A glutamine near the C-terminus of the target, acyl carrier protein from Mycobacteriaceae, stands out in this binding site: two loops and the framework of the starting nanobody all meet it. Nearby lies a largely nonpolar helical surface bordered by acidic residues. All structures here are modeled, and the effects on binding are estimates that no experiment has tested.

Target sequence: MKPSTPEAVSAALTEILRDDMNVDVRRVTPESRLIDDVGLDSVAFAVGMVAIEDKLGVALSEEDLLSCDTVGDLEAAILIKVPAAQANS

Starting nanobody: QVQLQESGGGLVQAGGSLRLSCTTSGRTSNIIVVSWFRQAPGEEREFVGAINYQVGLTYYADSVKGRFTISRDNAKNTFYLQMNSLKTEDTAVYYCAAQHYYYLGGELKYFTYWGQGTQVTVSS

Folding the sequences together gives this model.
Amino acid sequence: MKPSTPEAVSAALTEILRDDMNVDVRRVTPESRLIDDVGLDSVAFAVGMVAIEDKLGVALSEEDLLSCDTVGDLEAAILIKVPAAQANS
Amino acid sequence: QVQLQESGGGLVQAGGSLRLSCTTSGRTSNIIVVSWFRQAPGEEREFVGAINYQVGLTYYADSVKGRFTISRDNAKNTFYLQMNSLKTEDTAVYYCAAQHYYYLGGELKYFTYWGQGTQVTVSS
């Protein structure tokens, strides 16, 4: 799976949140905080890491994830590892 | 809008170092990624590296890993590309780019702003 636009990365992450992490994505924005607003716990983060690698081909370390506060931070952590999506907009 | 301007390019001997700057201005609050790309004559634009705007996580192309470092100066809205141990194959025009998000009709959209580029020439 190789997203070629930032919108494709964002859409894939939203699907992962909804489908793999059981998040209600209706009010999720880039400003939503992963713990305080979205409500992710350690199990959800582990599920998310696996799903992101499986569906987007991006390996995020635990350290990468721990540095992310918001959905937008997580999205950017994925985007920096997807050069094709950075050049297309 | 976001405006990007690169500076710091020039002629440098192989093995030398050079620091490029990318100054951002305009509506910078929604930038999520700042990236460096380069393009040599007759070649496609090549990814060099990127930095997560808010958090500062970095990622580099294998060809530059360990030699190039991206950093940020928040006080000046400036991103740096520190290039060490330069090789002749690093010769290219270097561009910075910023990915910015916005809402259009309630939908989340992205746009990439590009600088004009700065020439780096590495002589043997």
């Amino acid at each position: 799976m190789k997203p070629s636009t930032p919108e494709a990365v964002s859409a894939a992450l939203t699907e992962i949140l909804r489908d793999d992490m059981n998040v209600d994505v209706r009010r999720v924005t880039p400003e939503s905080r992963l713990i305080d607003d979205v409500g992710l716990d350690s199990v959800a983060f582990a599920v998310g890491m696996v799903a992101i690698e499986d569906k987007l081909g991006v390996a995020l370390s635990e350290e990468d994830l721990l540095s992310c506060d918001t959905v937008g931070d997580l999205e950017a952590a994925i985007l920096i590892k997807v050069p094709a999506a950075q050049a297309n907009s | 809008q976001v405006q990007l301007q690169e500076s710091g390019g020039g002629l440098v001997q192989a093995g030398g170092s050079l620091r490029l700057s990318c100054t951002t201005s305009g509506r910078t609050s929604n930038i999520i990624v700042v990236s460096w790309f380069r393009q040599a004559p007759g070649e496609e634009r090549e990814f060099v590296g990127a930095i997560n705007y808010q958090v500062g996580l970095t990622y580099y192309a294998d060809s530059v890993k360990g030699r190039f470092t991206i950093s940020r100066d928040n006080a000046k809205n400036t991103f740096y590309l520190q290039m060490n141990s330069l090789k002749t194959e690093d010769t290219a025009v270097y561009y910075c780019a910023a990915q910015h998000y916005y809402y259009l009709g309630g939908e989340l959209k992205y746009f990439t702003y590009w600088g004009q580029g700065t020439q780096v020439t590495v002589s043997s």

Residues are numbered sequentially along each chain, without an antibody numbering scheme, which makes that glutamine Q86. Each trial makes one edit to the parent sequence, meaning the best nanobody so far.

Is the Q99K variant predicted to bind the target more strongly? No, it appears to bind far more weakly. In CDR3, Q99 rests against target Q86 and hydrogen bonds to the backbone of A85 and Q86. The lysine variant cannot be placed reliably, so the cause is uncertain, but a charge may be unwelcome beside the target's nonpolar P6 and L79.

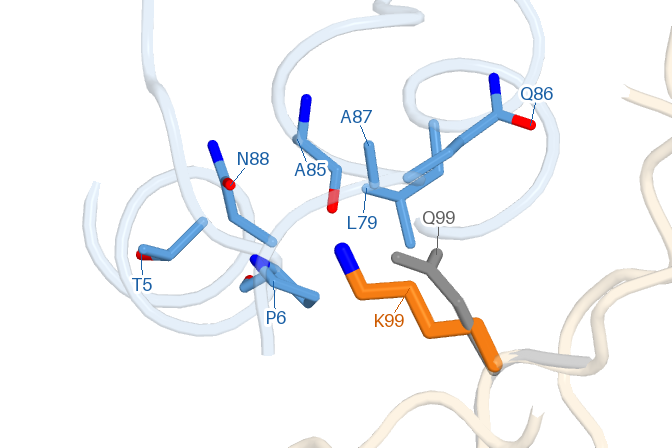
Q99K overlaid on the parent pose, with the old side chain gray, the new one orange, and target residues including P6, L79, A85 and Q86 blue. Throughout, dashed lines are the polar contacts of just the one model drawn; some don't hold up in repeat predictions, and the text doesn't count them.

Is I32W bad news for binding? Yes, predicted binding suffers badly. I32 in CDR1 leans on target L79, and the tryptophan variant has no dependable pose. The large ring may simply not fit where the isoleucine sits.

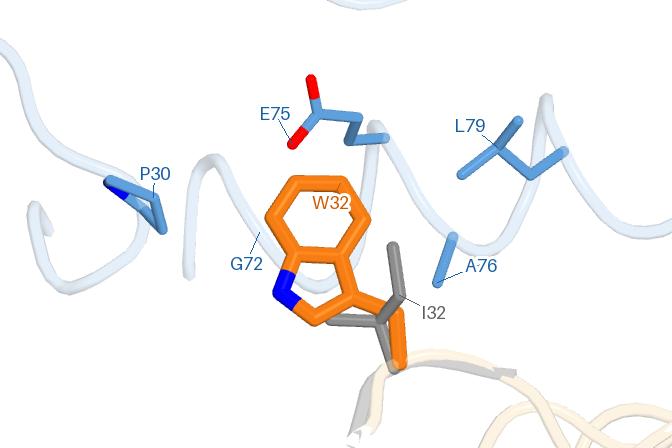
I32W overlaid on the parent pose, near target P30, E75, A76 and L79.

A quick check on Y110F: gain, loss, or wash? A large predicted loss. This CDR3 tyrosine lies against target P6, E7 and S10, and hydrogen bonds to E75 and, through its backbone, to E7. Removing the hydroxyl may cost this parent sequence a bond it relies on, although the variant's placement is too uncertain to tell.

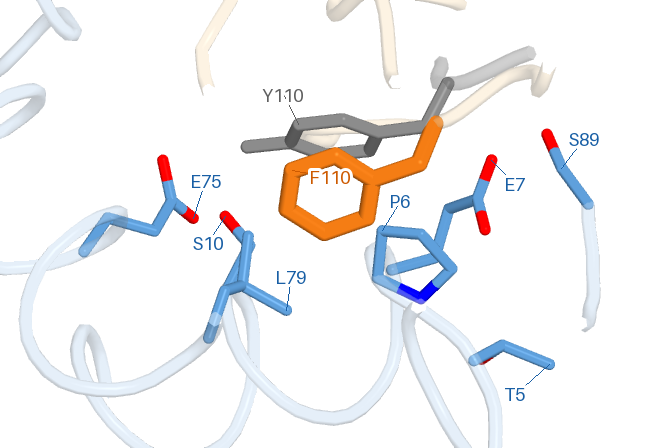
Y110F overlaid on the parent pose, near target P6, E7, S10 and E75.

Is I51N expected to strengthen binding? No, it appears to weaken it greatly. I51 in CDR2 only grazes target I80, and the variant yields no trustworthy complex, so contacts do not explain the result. The isoleucine might instead support the nanobody's own fold.

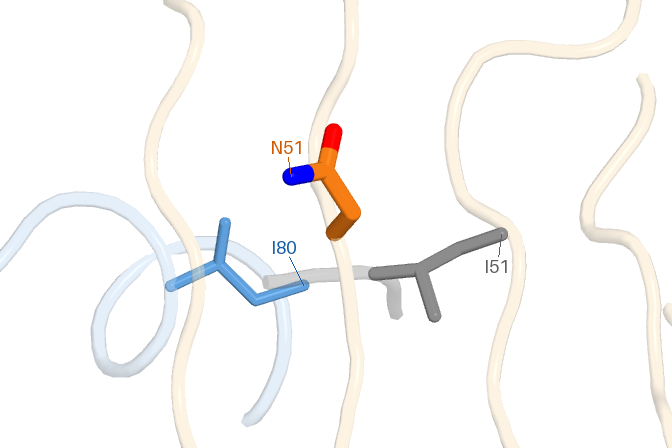
I51N beside target I80.

Does K109H spell trouble? Yes, modeled binding falls sharply. K109 in CDR3 makes only glancing contact with target E7, yet with histidine the nanobody finds no convincing position. Lost attraction to the acidic surface is possible, but so slight a contact leaves the drop unexplained.

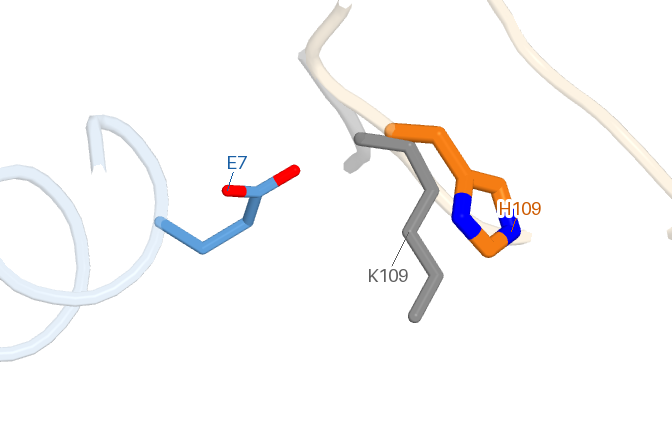
K109H overlaid on the parent pose, beside target E7.

Is Q99L a gain, a loss, or a wash? A large predicted gain, and the edit is carried forward. Leucine gives up the glutamine's hydrogen bonds to the target's A85 and Q86 backbone and settles against P6 and L79. Binder V33 also picks up target Q86, while binder I32 loses L79. Taken with the lysine result, this suggests that the spot suits a nonpolar side chain better than a polar or charged one.

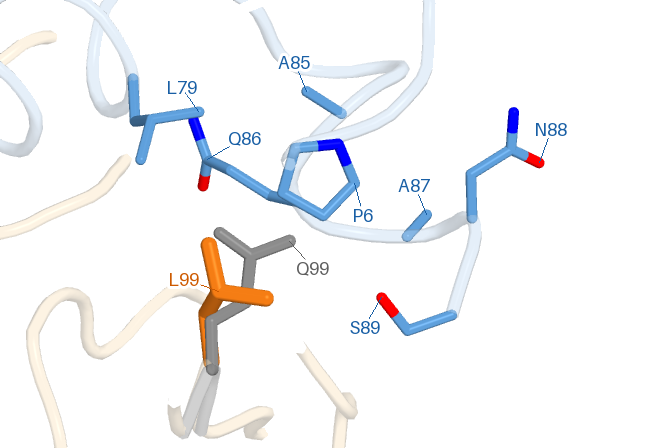
Q99L among target P6, L79, A85 and Q86.

Is the Q54R variant predicted to bind more strongly? Yes, it appears to, and it becomes the parent sequence. Where the CDR2 glutamine hardly reaches target D73, the longer, positive arginine forms a salt bridge with it. Binder I32 and L57 gain contacts with target A76 and S67, respectively. Binder V33 leaves A76, V55 leaves D73, and N52 loses its hydrogen bond to the D73 backbone. The charge pairing plausibly outweighs these losses.

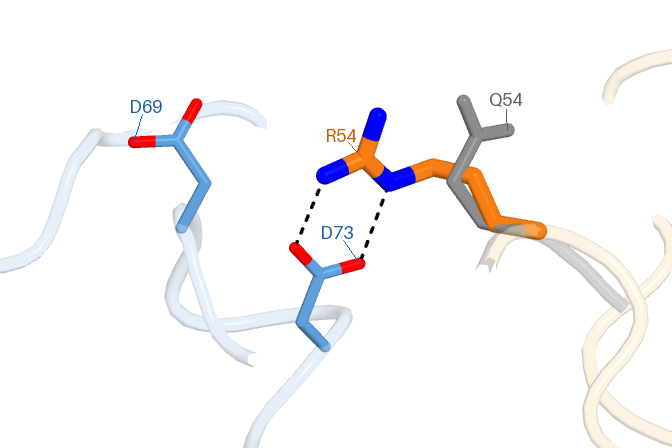
Q54R with target D69 and D73.

Is Y59D bad news? No, the prediction is neutral, and tyrosine stays. Both side chains at this CDR2 position touch target I80 and K81, and aspartate adds a salt bridge to K81. Binder V55 regains target D73, while I32 and L57 lose their contacts with A76 and S67. The new bridge may only make up for the missing aromatic surface.

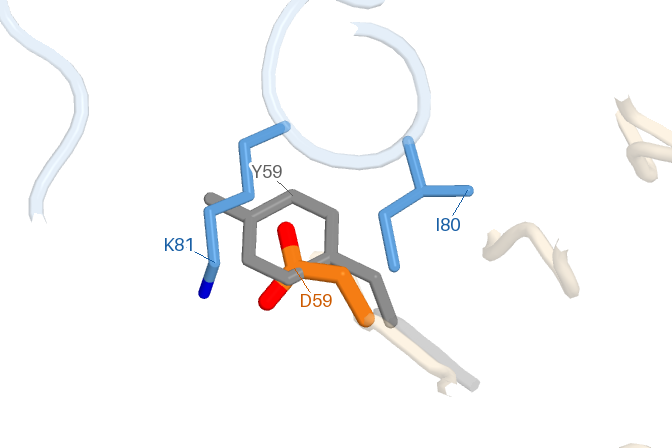
Y59D with target I80 and K81.

What about N52S: gain, loss, or wash? A computed gain, so the edit joins Q99L and Q54R. In the parent sequence, this CDR2 asparagine merely brushes target D73, A76, A77 and I80, whereas serine sits against A76. Binder V33, V55 and L57 gain contacts with target A76, D73 and A77, respectively, although I32 leaves A76 and L57 leaves S67. A smaller residue seems to let its neighbors settle onto the helix.

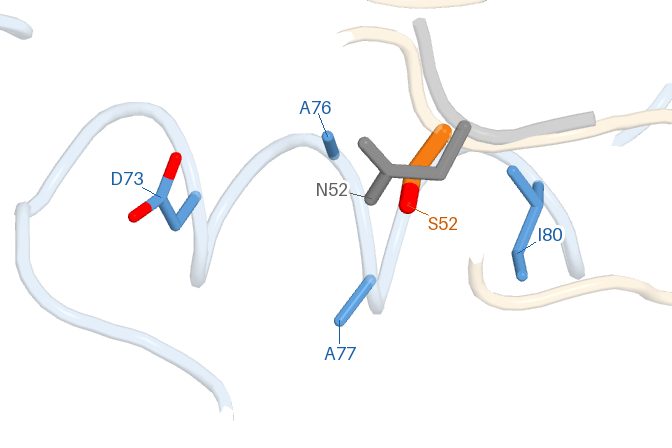
N52S facing target D73, A76, A77 and I80.

Should Y101D be expected to tighten binding? No, it appears comparable and is not kept. Y101 in CDR3 touches target P30 and E31 and hydrogen bonds to E31. Aspartate drops these contacts and puts a negative charge near target E75, and binder Y110 loses its backbone bond to E7. These changes look unfavorable and do not explain the even result.

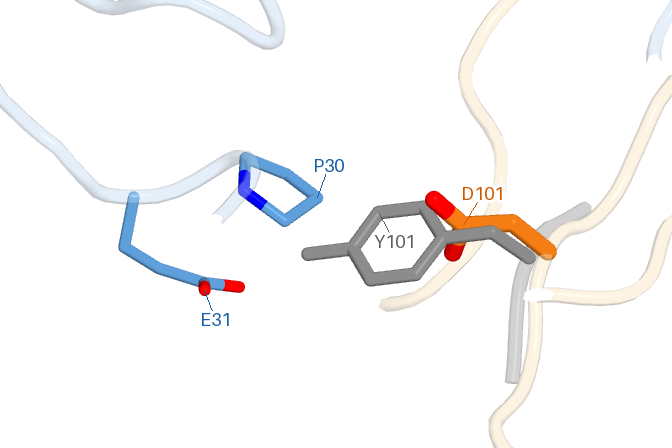
Y101D near target P30 and E31.

Does V33Y hurt? Yes, predicted binding suffers. V33 in CDR1 fits against target A76, I80 and Q86, and tyrosine trades A76 for L79. Binder I32 and L99 both lose L79, and Y110 loses its backbone bond to E7. New contacts from binder I32, F47 and Y59 to target A76, Q86 and P83 apparently do not compensate. The ring probably crowds its neighbors off L79.

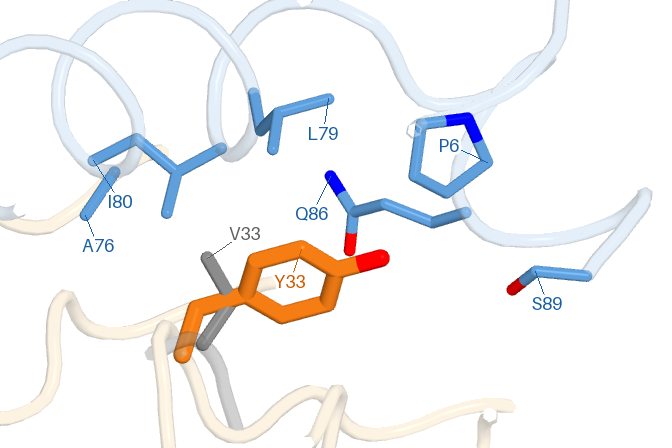
V33Y among target A76, L79, I80 and Q86.

Gain, loss, or wash for F111K? A predicted wash, leaving the parent sequence unchanged. This CDR3 position hydrogen bonds to target S89 through its backbone, which lysine does too, and that likely explains the tolerance. Binder I32 shifts from target L79 to A76.

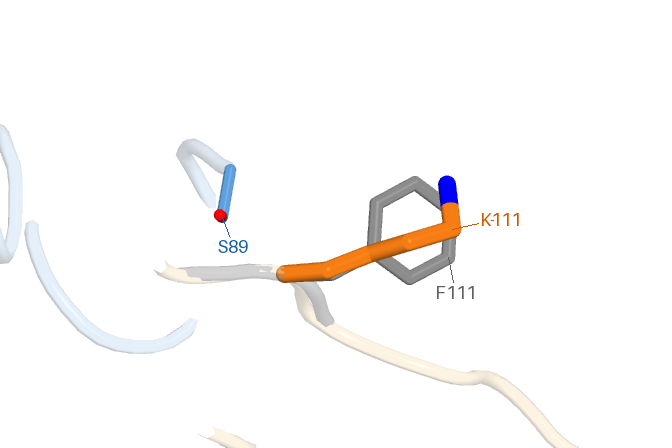
F111K beside target S89.

Is the Y103L variant predicted to hold the target more tightly? No, it looks about the same, so Y103 remains. The CDR3 tyrosine hydrogen bonds to target E31, while leucine makes no lasting contact, and binder I32 gains target A76. The bond to E31 seems to add little, perhaps because water can replace it.

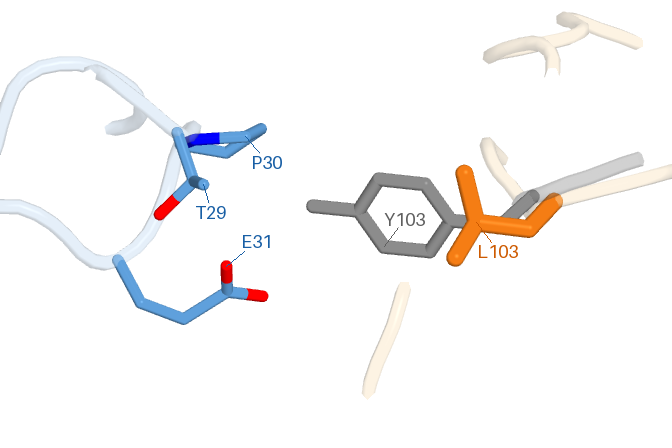
Y103L near target T29, P30 and E31.

Is S52I bad news for binding? Yes, modeled binding weakens, and serine stays. Isoleucine keeps the contact with target A76 and adds A77 and I80, and binder L57 also reaches I80. However, binder V33 loses A76, V55 loses S67, and I32 moves from L79 to A76. As with asparagine, extra bulk here may disturb the fit of surrounding residues, even when the side chain itself touches more of the target.

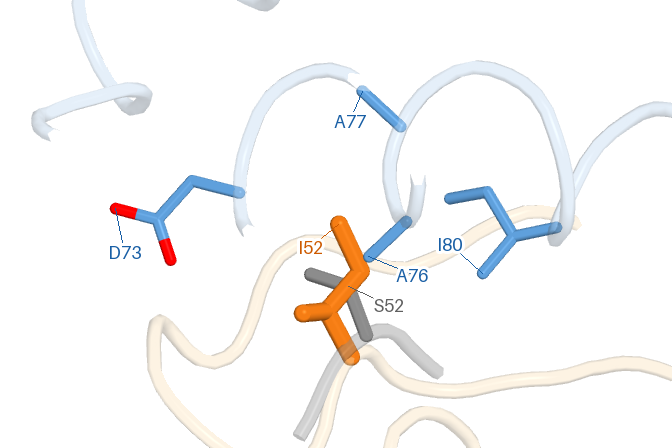
S52I facing target D73, A76, A77 and I80.

A quick check on L108I: gain, loss, or wash? A computed wash, and leucine is retained. Either isomer at this CDR3 position rests on target P30, while binder I32 slides from L79 to A76. The proline appears to accept either shape of nonpolar partner.

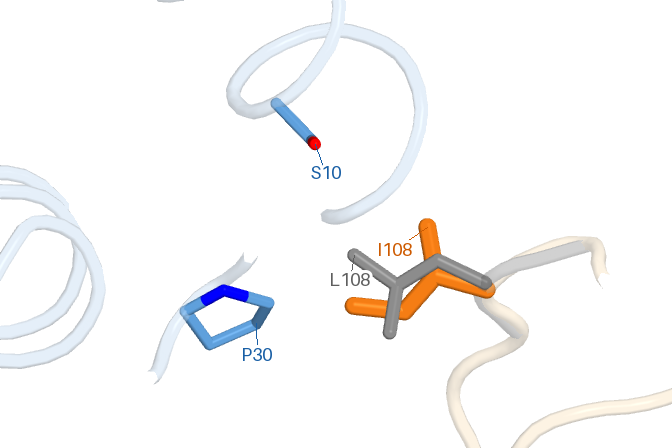
L108I with target S10 and P30.

Is Y110F, made in the present parent sequence, predicted to improve binding? No, it appears comparable and is not adopted. Phenylalanine keeps the contacts with target P6, E7 and S10 and the backbone bond to E7. It loses the contact with E75 and the hydrogen bonds to S10, E75 and S89, and binder I32 leaves L79. The same edit is very costly in the starting nanobody, so the edits carried forward may together make the interface less dependent on the hydroxyl.

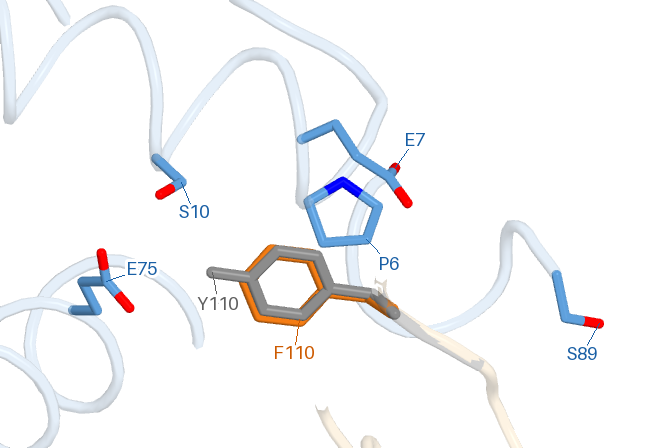
Y110F among target P6, E7, S10, E75 and S89.

Does F111Y do any harm? No, the prediction is neutral, and the parent sequence stands. The backbone bond to target S89 persists and the added hydroxyl finds no target partner. As with lysine, the side chain seems to matter little.

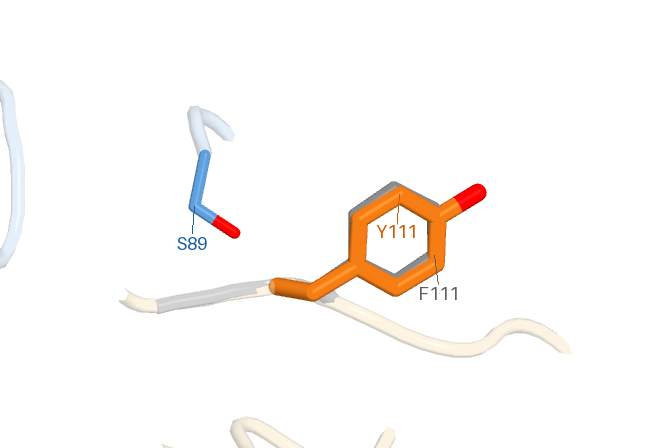
F111Y beside target S89.

Which design comes out best overall? The nanobody carrying Q54R, N52S and Q99L is predicted to bind far better than the start, and its interface is modeled with confidence.

Final nanobody: QVQLQESGGGLVQAGGSLRLSCTTSGRTSNIIVVSWFRQAPGEEREFVGAISYRVGLTYYADSVKGRFTISRDNAKNTFYLQMNSLKTEDTAVYYCAALHYYYLGGELKYFTYWGQGTQVTVSS

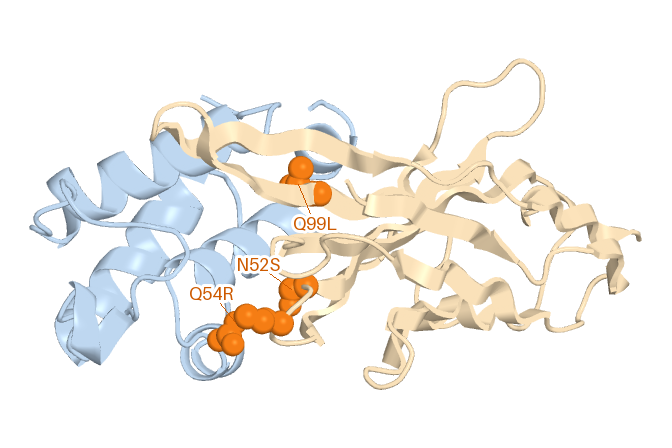
The final complex, with the target pale blue, the nanobody pale orange, and the side chains from N52S, Q54R and Q99L as orange spheres.

So what does this target want from a binder? The predictions favor a closely fitted nonpolar center: leucine at binder position 99 against target P6 and L79, modest aliphatic side chains at 32 and 33 over A76, L79 and I80, and a small residue such as serine at 52. At the acidic edge they favor arginine at 54, which pairs with both target D69 and D73 in the final model. An aromatic ring at 110 covers target P6, E7 and S10, while binder S35, F37 and T112, which no trial varies, hold target Q86.

Binder positions 59, 101, 103, 108 and 111 tolerate the substitutions tried, with no predicted benefit. The models disfavor lysine at 99, large rings at 32 or 33, and added bulk at 52. They also favor keeping I51 and K109, since the one replacement tried at each is very costly in the starting nanobody despite how little either touches the target.